How does a small protein hold on to a surface where greasy side chains lie right beside charged ones? Covering hydrocarbon is favorable, but stripping water from a charge is costly unless a partner takes its place. That was the problem posed by our target, an AAA domain-containing protein from Planctomycetota, at a site built from helices and their neighboring loops.

The target had this sequence: MTRLVSIANQKGGVGKTTTAVNLSAGLALSGRRVLLVDLDPQGNASTGLGLPKAAAEYSASTLFTFPEAAANLPVETHVENLYVIEGSLSLLDMESQLADEPDKHLRLRQACSVLAELFSVVVIDCPPSLGLLTMNALNASDYLLIPIQCEYFSMEGLTQILKVTKEIRAATNPSLELGGILFTMYQPEVKLAQEVKDEVMRHFRREVFSTVIARDVALSEAQSFAKTIFEYAPRSVGARNYVELTKEVIRQWSTNV

The starting design was a minibinder of 63 residues: MLDFLGFEGEREERPMRAARRILAIAAAGGDDADDLADAALEGFDNYEVFFIMMLVGDPDFDR

The two are predicted to dock like this:
Amino acid sequence: MTRLVSIANQKGGVGKTTTAVNLSAGLALSGRRVLLVDLDPQGNASTGLGLPKAAAEYSASTLFTFPEAAANLPVETHVENLYVIEGSLSLLDMESQLADEPDKHLRLRQACSVLAELFSVVVIDCPPSLGLLTMNALNASDYLLIPIQCEYFSMEGLTQILKVTKEIRAATNPSLELGGILFTMYQPEVKLAQEVKDEVMRHFRREVFSTVIARDVALSEAQSFAKTIFEYAPRSVGARNYVELTKEVIRQWSTNV
Amino acid sequence: MLDFLGFEGEREERPMRAARRILAIAAAGGDDADDLADAALEGFDNYEVFFIMMLVGDPDFDR
């Protein structure tokens, strides 16, 4: 059974793209046929995997305009079993192009149904917003993964995305589940980080991944060299953390099957 | 997973020992845990490191 996972947070800089790339790579290295859909107009996940810029018609925007062509869009990466549909600036046009469509938040679902026949896992890297692109991803997904940093505004932001998730579950995607909240760039010696983590845990203990992604410069270095963390610094704390996340995600799916 | 990647015989024993060391280091929780884990993984290639870390705490591995 294919698993569709959106990685979303409306706040930028929370390790969303790093998680999308390295979780997708971990799942692929474990033997799964994985598609990463780069739904961010900036294309950071695509660039982080070393892909040349695709023309708009071969990029993620085509999932919205010609969903029947979805099967032709995935491209191979240098990571075995990992495929990508590239993000591009043409994604910025989708909000205006679909503004008057009654199903504007449901356009990705059809394309994802096609892609689910080809891959065992589809990971969607959402833009840092709760706009049309993210709403489409959540309406197409089985699971939501929410990376967060431990800062003062994290609870407010988390509450906002969970409210949107509840609304979607009540209306357009009843099967959407919270896959988990992931602490990223965590610094255990920082008192504020501890306090925020404790506050999140008080409200969402069962929803928080056991895995925590530490702050590790190797993660950002890997992206600048267009390498996964497993290639760039396989022994790093960051690499070990993303292996642990990969295991935890696989374990979740085994118990729910 | 080990069978798929050829961790059989002598090769399987070395990765399994490394995975057990990493589990023990994590359980101890010392300030040097990251350095000790890094040392335990020295000498393995990047695919071996990935799979050693996949093995850590696997119930089938620890029986």

Every structure and every effect on binding here was inferred by computation, and none was measured.

The first step was M54W, in the binder's third helix, and the result was expected to be a much stronger binder. Methionine had rested against the target's Val243 and Lys247, with a backbone hydrogen bond to the lysine. Tryptophan kept all that and also reached Ser30 and Ile250, so its broad ring probably covered the surface better. The binder shifted, bringing its Asp3 and Leu5 into backbone hydrogen bonds with target Arg32 and Ser30, while losing, among other contacts, the salt bridge from its Asp34 to target Arg240. This became the best design so far.

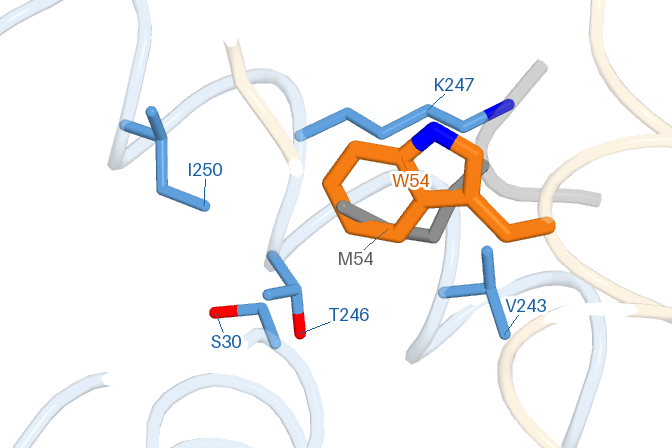
M54W beside target Ser30, Val243, Lys247 and Ile250, with the old side chain in gray, the new one in orange and target residues in blue. These views use one predicted model apiece and draw its polar contacts as dashes; some don't hold up in repeat predictions, and the text doesn't count them.

Next came F4Y/A37Y, expected to make a much weaker binder. In the binder's opening loop, Phe4 had touched target Ser30, and in its second helix, Ala37 had touched target Arg235. The variant could not be placed reliably, so the contacts did not reveal which tyrosine was responsible. Both swaps were dropped.

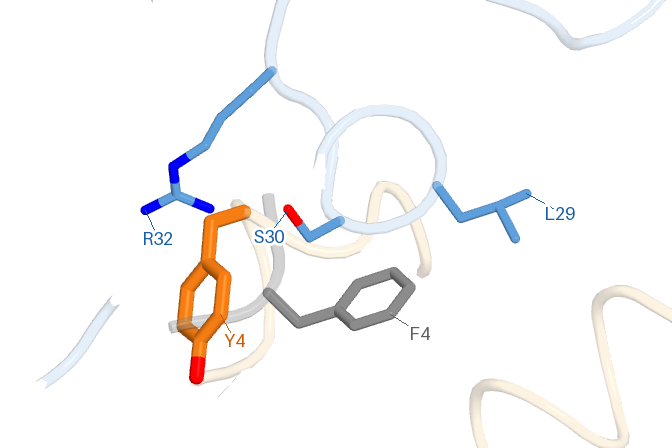
F4Y with target Leu29, Ser30 and Arg32.

With D3E, the design was expected to bind about as well as the best design so far. The longer acid kept this loop position's backbone hydrogen bond to target Arg32 and lost its contact with Ile250, which suggested that the latter counted for little. Asp3 stayed.

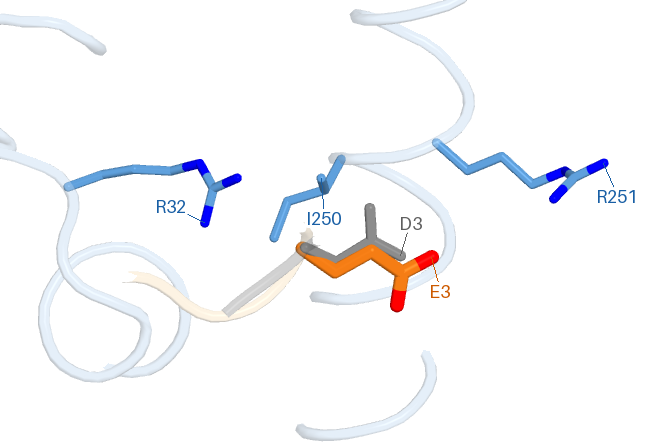
D3E with target Arg32, Ile250 and Arg251.

W54D was expected to give a far weaker binder, and no trustworthy complex emerged. A short carboxylate presumably could not replace the ring over target Val243 and Ile250, and would be costly to bury there, even with the positive Lys247 nearby. Trp54 remained in the binder.

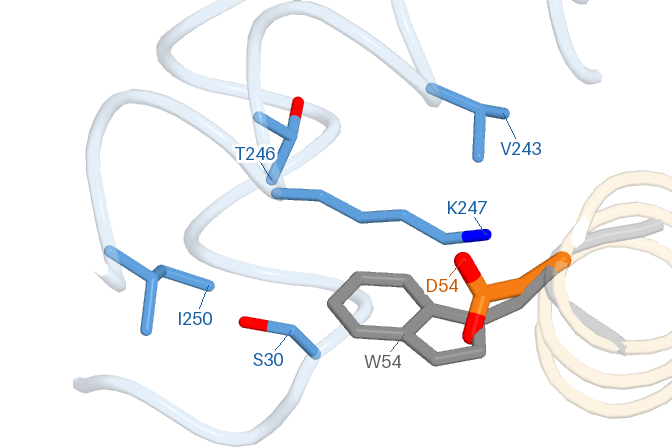
W54D, laid onto the earlier design's pose, with target Ser30, Val243, Lys247 and Ile250.

The following step, Y47F/W54Y, was also expected to be a much weaker binder. One swap removed the hydroxyl from a third-helix ring lying on target Leu29, and the other shrank the ring that stretched from target Ser30 to Ile250. The binder's placement became uncertain. Keeping both positions aromatic was apparently not enough, although the two effects could not be separated, and neither swap was kept.

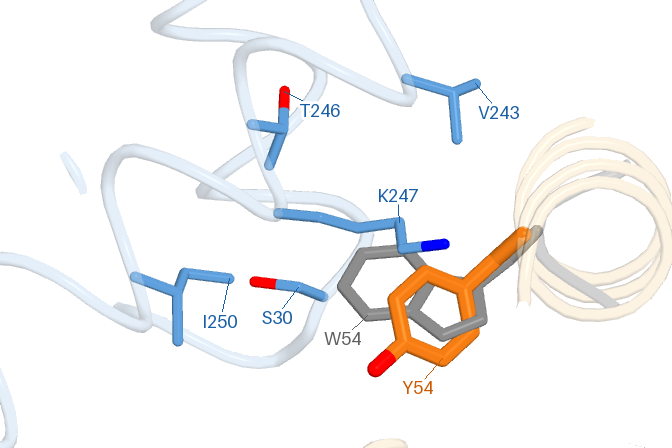
W54Y with target Ser30, Val243, Lys247 and Ile250.

For F50L, the expectation was a far weaker binder. Phe50, one helical turn from the binder's Trp54, had nestled among target Gly26, Leu29, Ser30, Phe230 and Val243. A glycine in a helix can leave a hollow for a flat ring. Leucine, hydrophobic but shorter and branched, probably filled that space poorly, and it yielded no convincing arrangement.

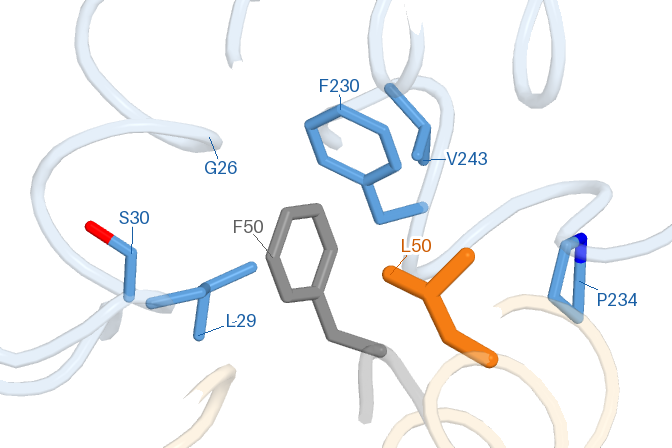
F50L with target Gly26, Leu29, Phe230 and Val243.

F50Q was likewise expected to be a much weaker binder, with no dependable structure to inspect. Glutamine offered a polar amide to the largely nonpolar surroundings of target Leu29, Phe230 and Val243, likely adding a desolvation cost to the loss of the ring. The binder kept Phe50.

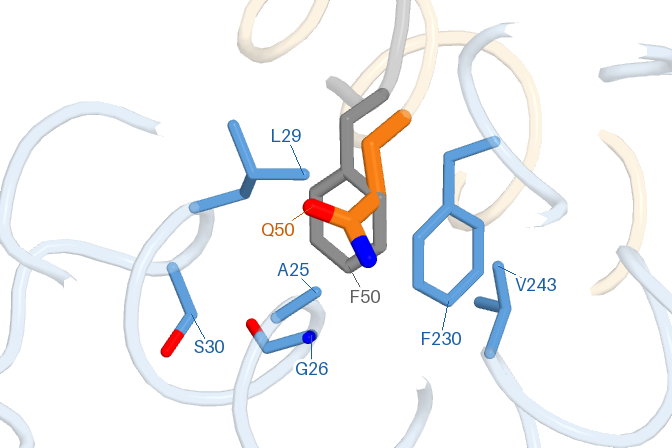
F50Q, laid onto the earlier design's pose, with target Gly26, Leu29, Phe230 and Val243.

Then M53Y/D58Q gave what was expected to be a far weaker binder. In the third helix, Met53 had leaned on target Arg235, and tyrosine added Arg240 and Val243. In the loop beyond, Asp58 had only grazed target Lys247, whereas glutamine settled against it. Yet the binder's Asp3 and Leu5 lost their hydrogen bonds to target Arg32 and Ser30, and Asp3 left Ile250. More local contact did not mean a better predicted interface, and the pair was set aside.

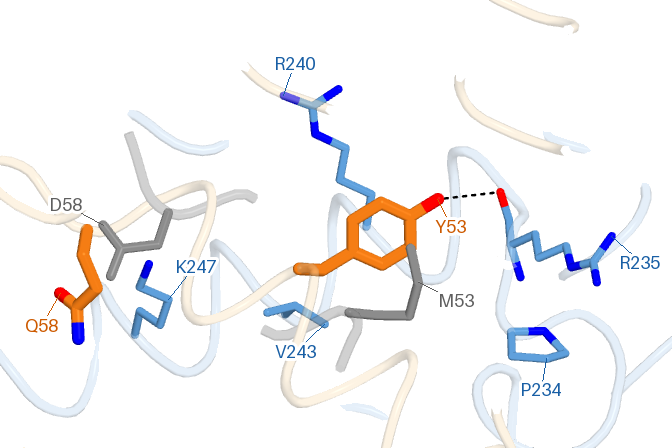
M53Y/D58Q with target Arg235, Arg240, Val243 and Lys247.

D38E, in the second helix, was expected to make a weaker binder. Both acids formed a salt bridge with target Arg235, but the same opening-loop contacts to Arg32, Ser30 and Ile250 disappeared. Perhaps the extra methylene altered how the binder sat, though the local contacts did not explain the result. Asp38 was retained.

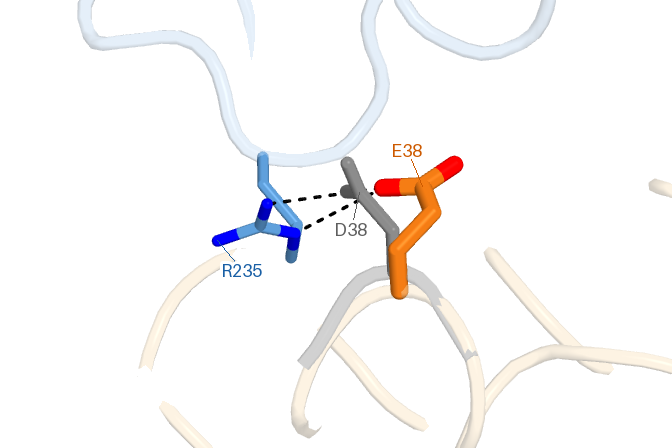
D38E with target Arg235.

After L5R/A37L, the design was expected to be a much weaker binder. Leu5 had lain against target Gly31 and Arg32. Arginine preserved the backbone hydrogen bond to Ser30 but put a positive charge close to Arg32. Leu37 lost alanine's contact with target Arg235, and the binder's Asp34 and Met53 lost contacts there too. Repulsion, disruption around Arg235, or both may have outweighed a new salt bridge from binder Asp3 to Arg32. Neither swap went forward.

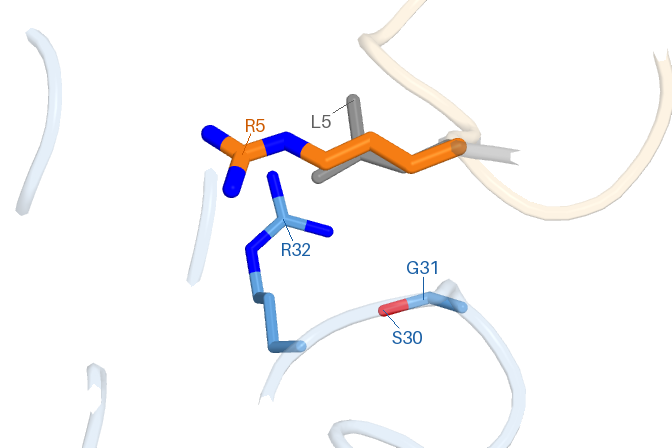
L5R with target Ser30, Gly31 and Arg32.

L5Y left the expected binding essentially unchanged. Tyrosine still touched target Gly31, though no longer Arg32, and the hydrogen bond to Ser30 survived. That bond joined two backbones, which may explain why a different uncharged side chain was tolerated. The best design so far kept Leu5.

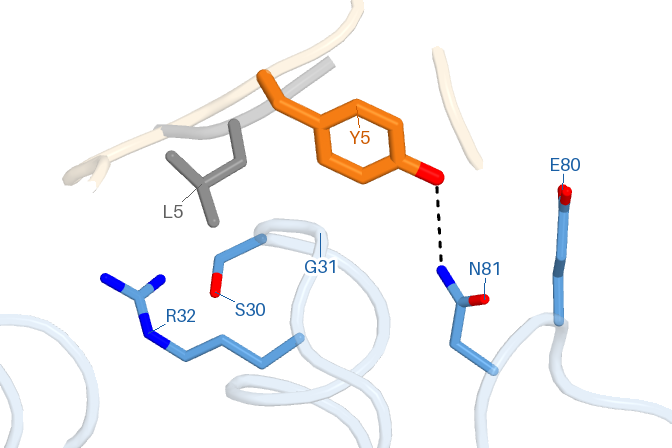
L5Y with target Ser30, Gly31, Arg32 and Glu80.

D58W was expected to produce a far weaker binder. Where aspartate had brushed target Lys247, tryptophan lay against Arg240, and the whole binder moved. Its Met53 gained target Arg240 and Val243, but its opening loop lost the hydrogen bonds to Arg32 and Ser30. The bulky ring seemed to favor a poorer overall fit, and it was discarded.

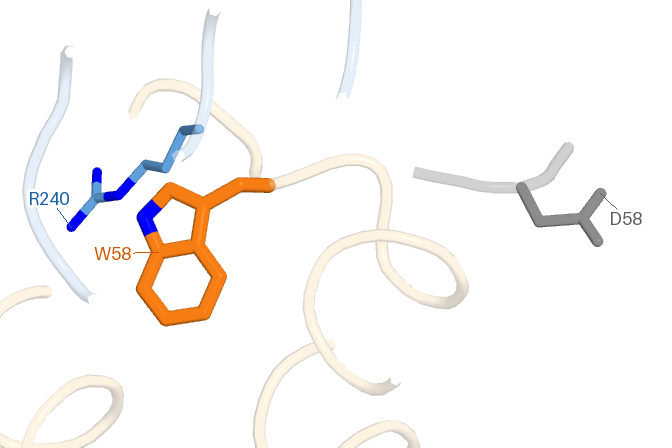
D58W with target Arg240, the old binder laid onto the new pose.

With F50V/D58K, a much weaker binder was expected, and its position on the target was unresolved. Valine removed the ring beside target Gly26 and Phe230, while lysine put a positive charge at a position that had been near Lys247. The earlier single swaps made the missing ring a plausible cause, without clearing the lysine. Both were dropped.

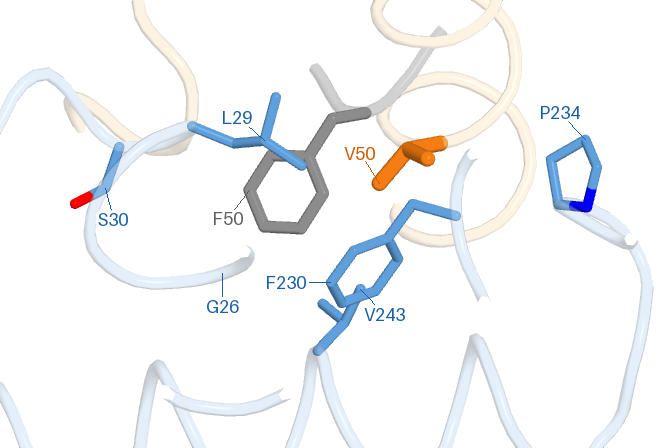
F50V with target Gly26, Leu29, Phe230 and Val243.

D3Q/F50L, too, was expected to be a far weaker binder. It neutralized the loop residue beside target Arg32 and again took the ring away from Gly26 and Phe230, leaving no credible complex. F50L alone had already caused a large predicted loss, and glutamine evidently did not rescue it. The best design so far still carried only M54W.

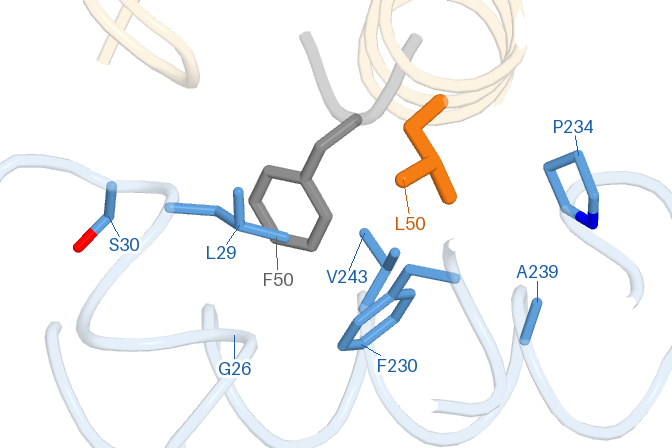
F50L with target Gly26, Leu29, Phe230, Ala239 and Val243.

The step to N46L, in the third helix, was expected to give a stronger binder. Asparagine had hydrogen-bonded to target Glu231, whereas leucine pressed against Leu29, Phe230 and Glu231. Giving up a bond that water could also supply, and extending the nonpolar patch around the binder's Phe50, appeared to be a good trade. The opening loop lost its hydrogen bonds to Arg32 and Ser30 here as well, so their loss alone could hardly explain the earlier setbacks. Leu46 was carried forward.

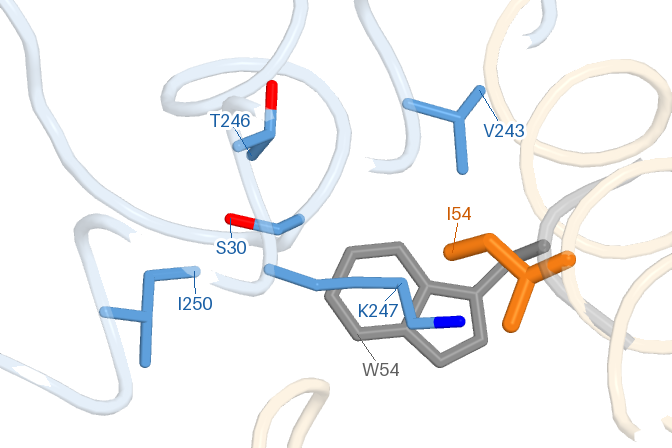
W54I with target Ser30, Val243, Lys247 and Ile250.

One comparison belonged just before that leucine swap: W54I, made while the binder still had Asn46, was expected to be a much weaker binder and was not kept. No reliable placement was found. Isoleucine is greasy but compact and branched, and it probably lacked the reach across target Val243 and Lys247 that tryptophan, and even methionine, had offered. The best design so far therefore went on with Trp54 and Leu46.

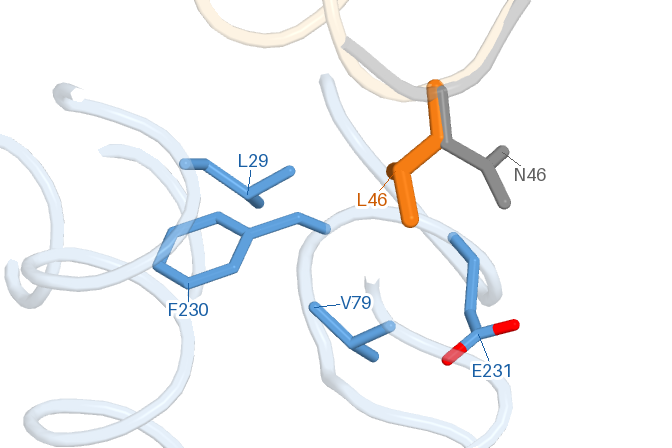
N46L with target Leu29, Val79, Phe230 and Glu231.

From there, L46F/Y47F was expected to be a far weaker binder. Phe46 kept leucine's partners and added target Val79, while Phe47 stayed on Leu29 and added Glu80. Elsewhere, the binder's Leu41 left target Pro234, its Phe50 left Ser30, and its Trp54 exchanged Ile250 for Ser30. The pair may have unsettled the central packing, but neither swap was tested alone, and neither was kept.

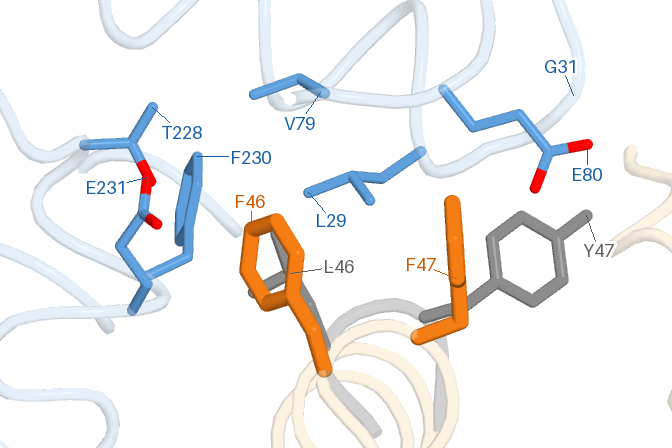
L46F/Y47F with target Leu29, Val79, Glu80, Phe230 and Glu231.

L2K/A26E was expected to make a stronger binder. Position 2, in the opening loop, had no lasting contact before or after. Ala26, in the first helix, had none either, but glutamate formed salt bridges with target Arg235 and Arg240, and the binder's Phe4 gained Arg32 and Ile250. The new charge pairing was a plausible explanation, though no variant separated it from the lysine. Both swaps were kept.

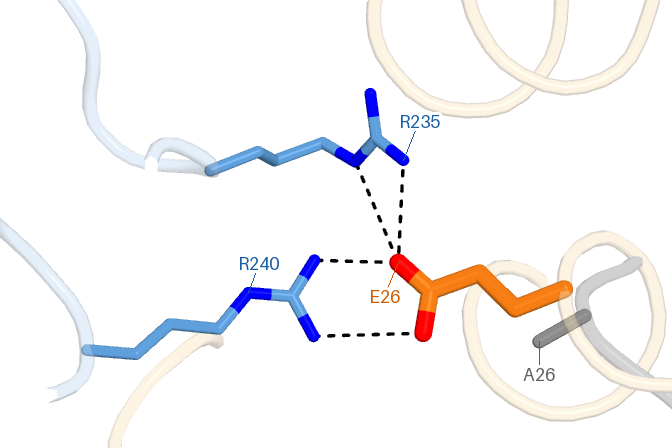
A26E with target Arg235 and Arg240.

The best design overall thus carried L2K/A26E/N46L/M54W. It had a confidently modelled interface and was expected to be a much stronger binder than the start.

Its sequence was: MKDFLGFEGEREERPMRAARRILAIEAAGGDDADDLADAALEGFDLYEVFFIMWLVGDPDFDR

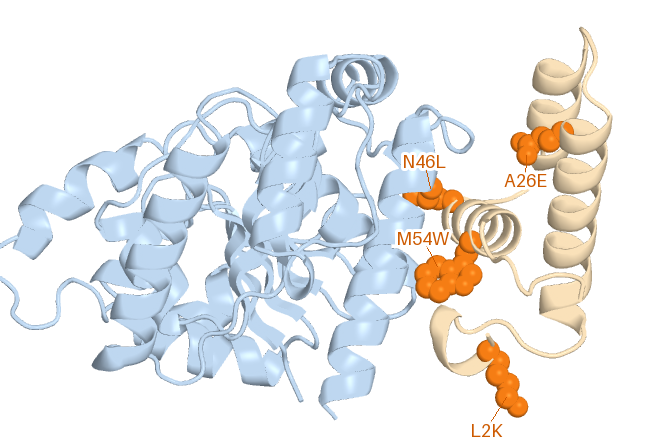
The whole final complex, with the target in pale blue, the binder in pale orange and the side chains that differ from the start as orange spheres.

So what did this target want? The predictions favored a hydrophobic face on the binder's third helix: phenylalanine at 50 against target Gly26, Leu29 and Phe230, tryptophan at 54 across Val243, Lys247 and Ile250, and leucine at 46 extending the patch. Beside that face they favored acids, with the binder's Glu26, Asp34 and Asp38 meeting target Arg235, and Glu26 also reaching Arg240. The opening loop tolerated some change at positions 3 and 5. The predictions disfavored smaller or polar replacements at 50 and 54, a longer acid at 38 and tryptophan at 58. Less certainly, because those swaps came in pairs, they also argued against extra bulk at 37, 46 or 53, removing the hydroxyl at 47, and placing a positive charge beside target Arg32.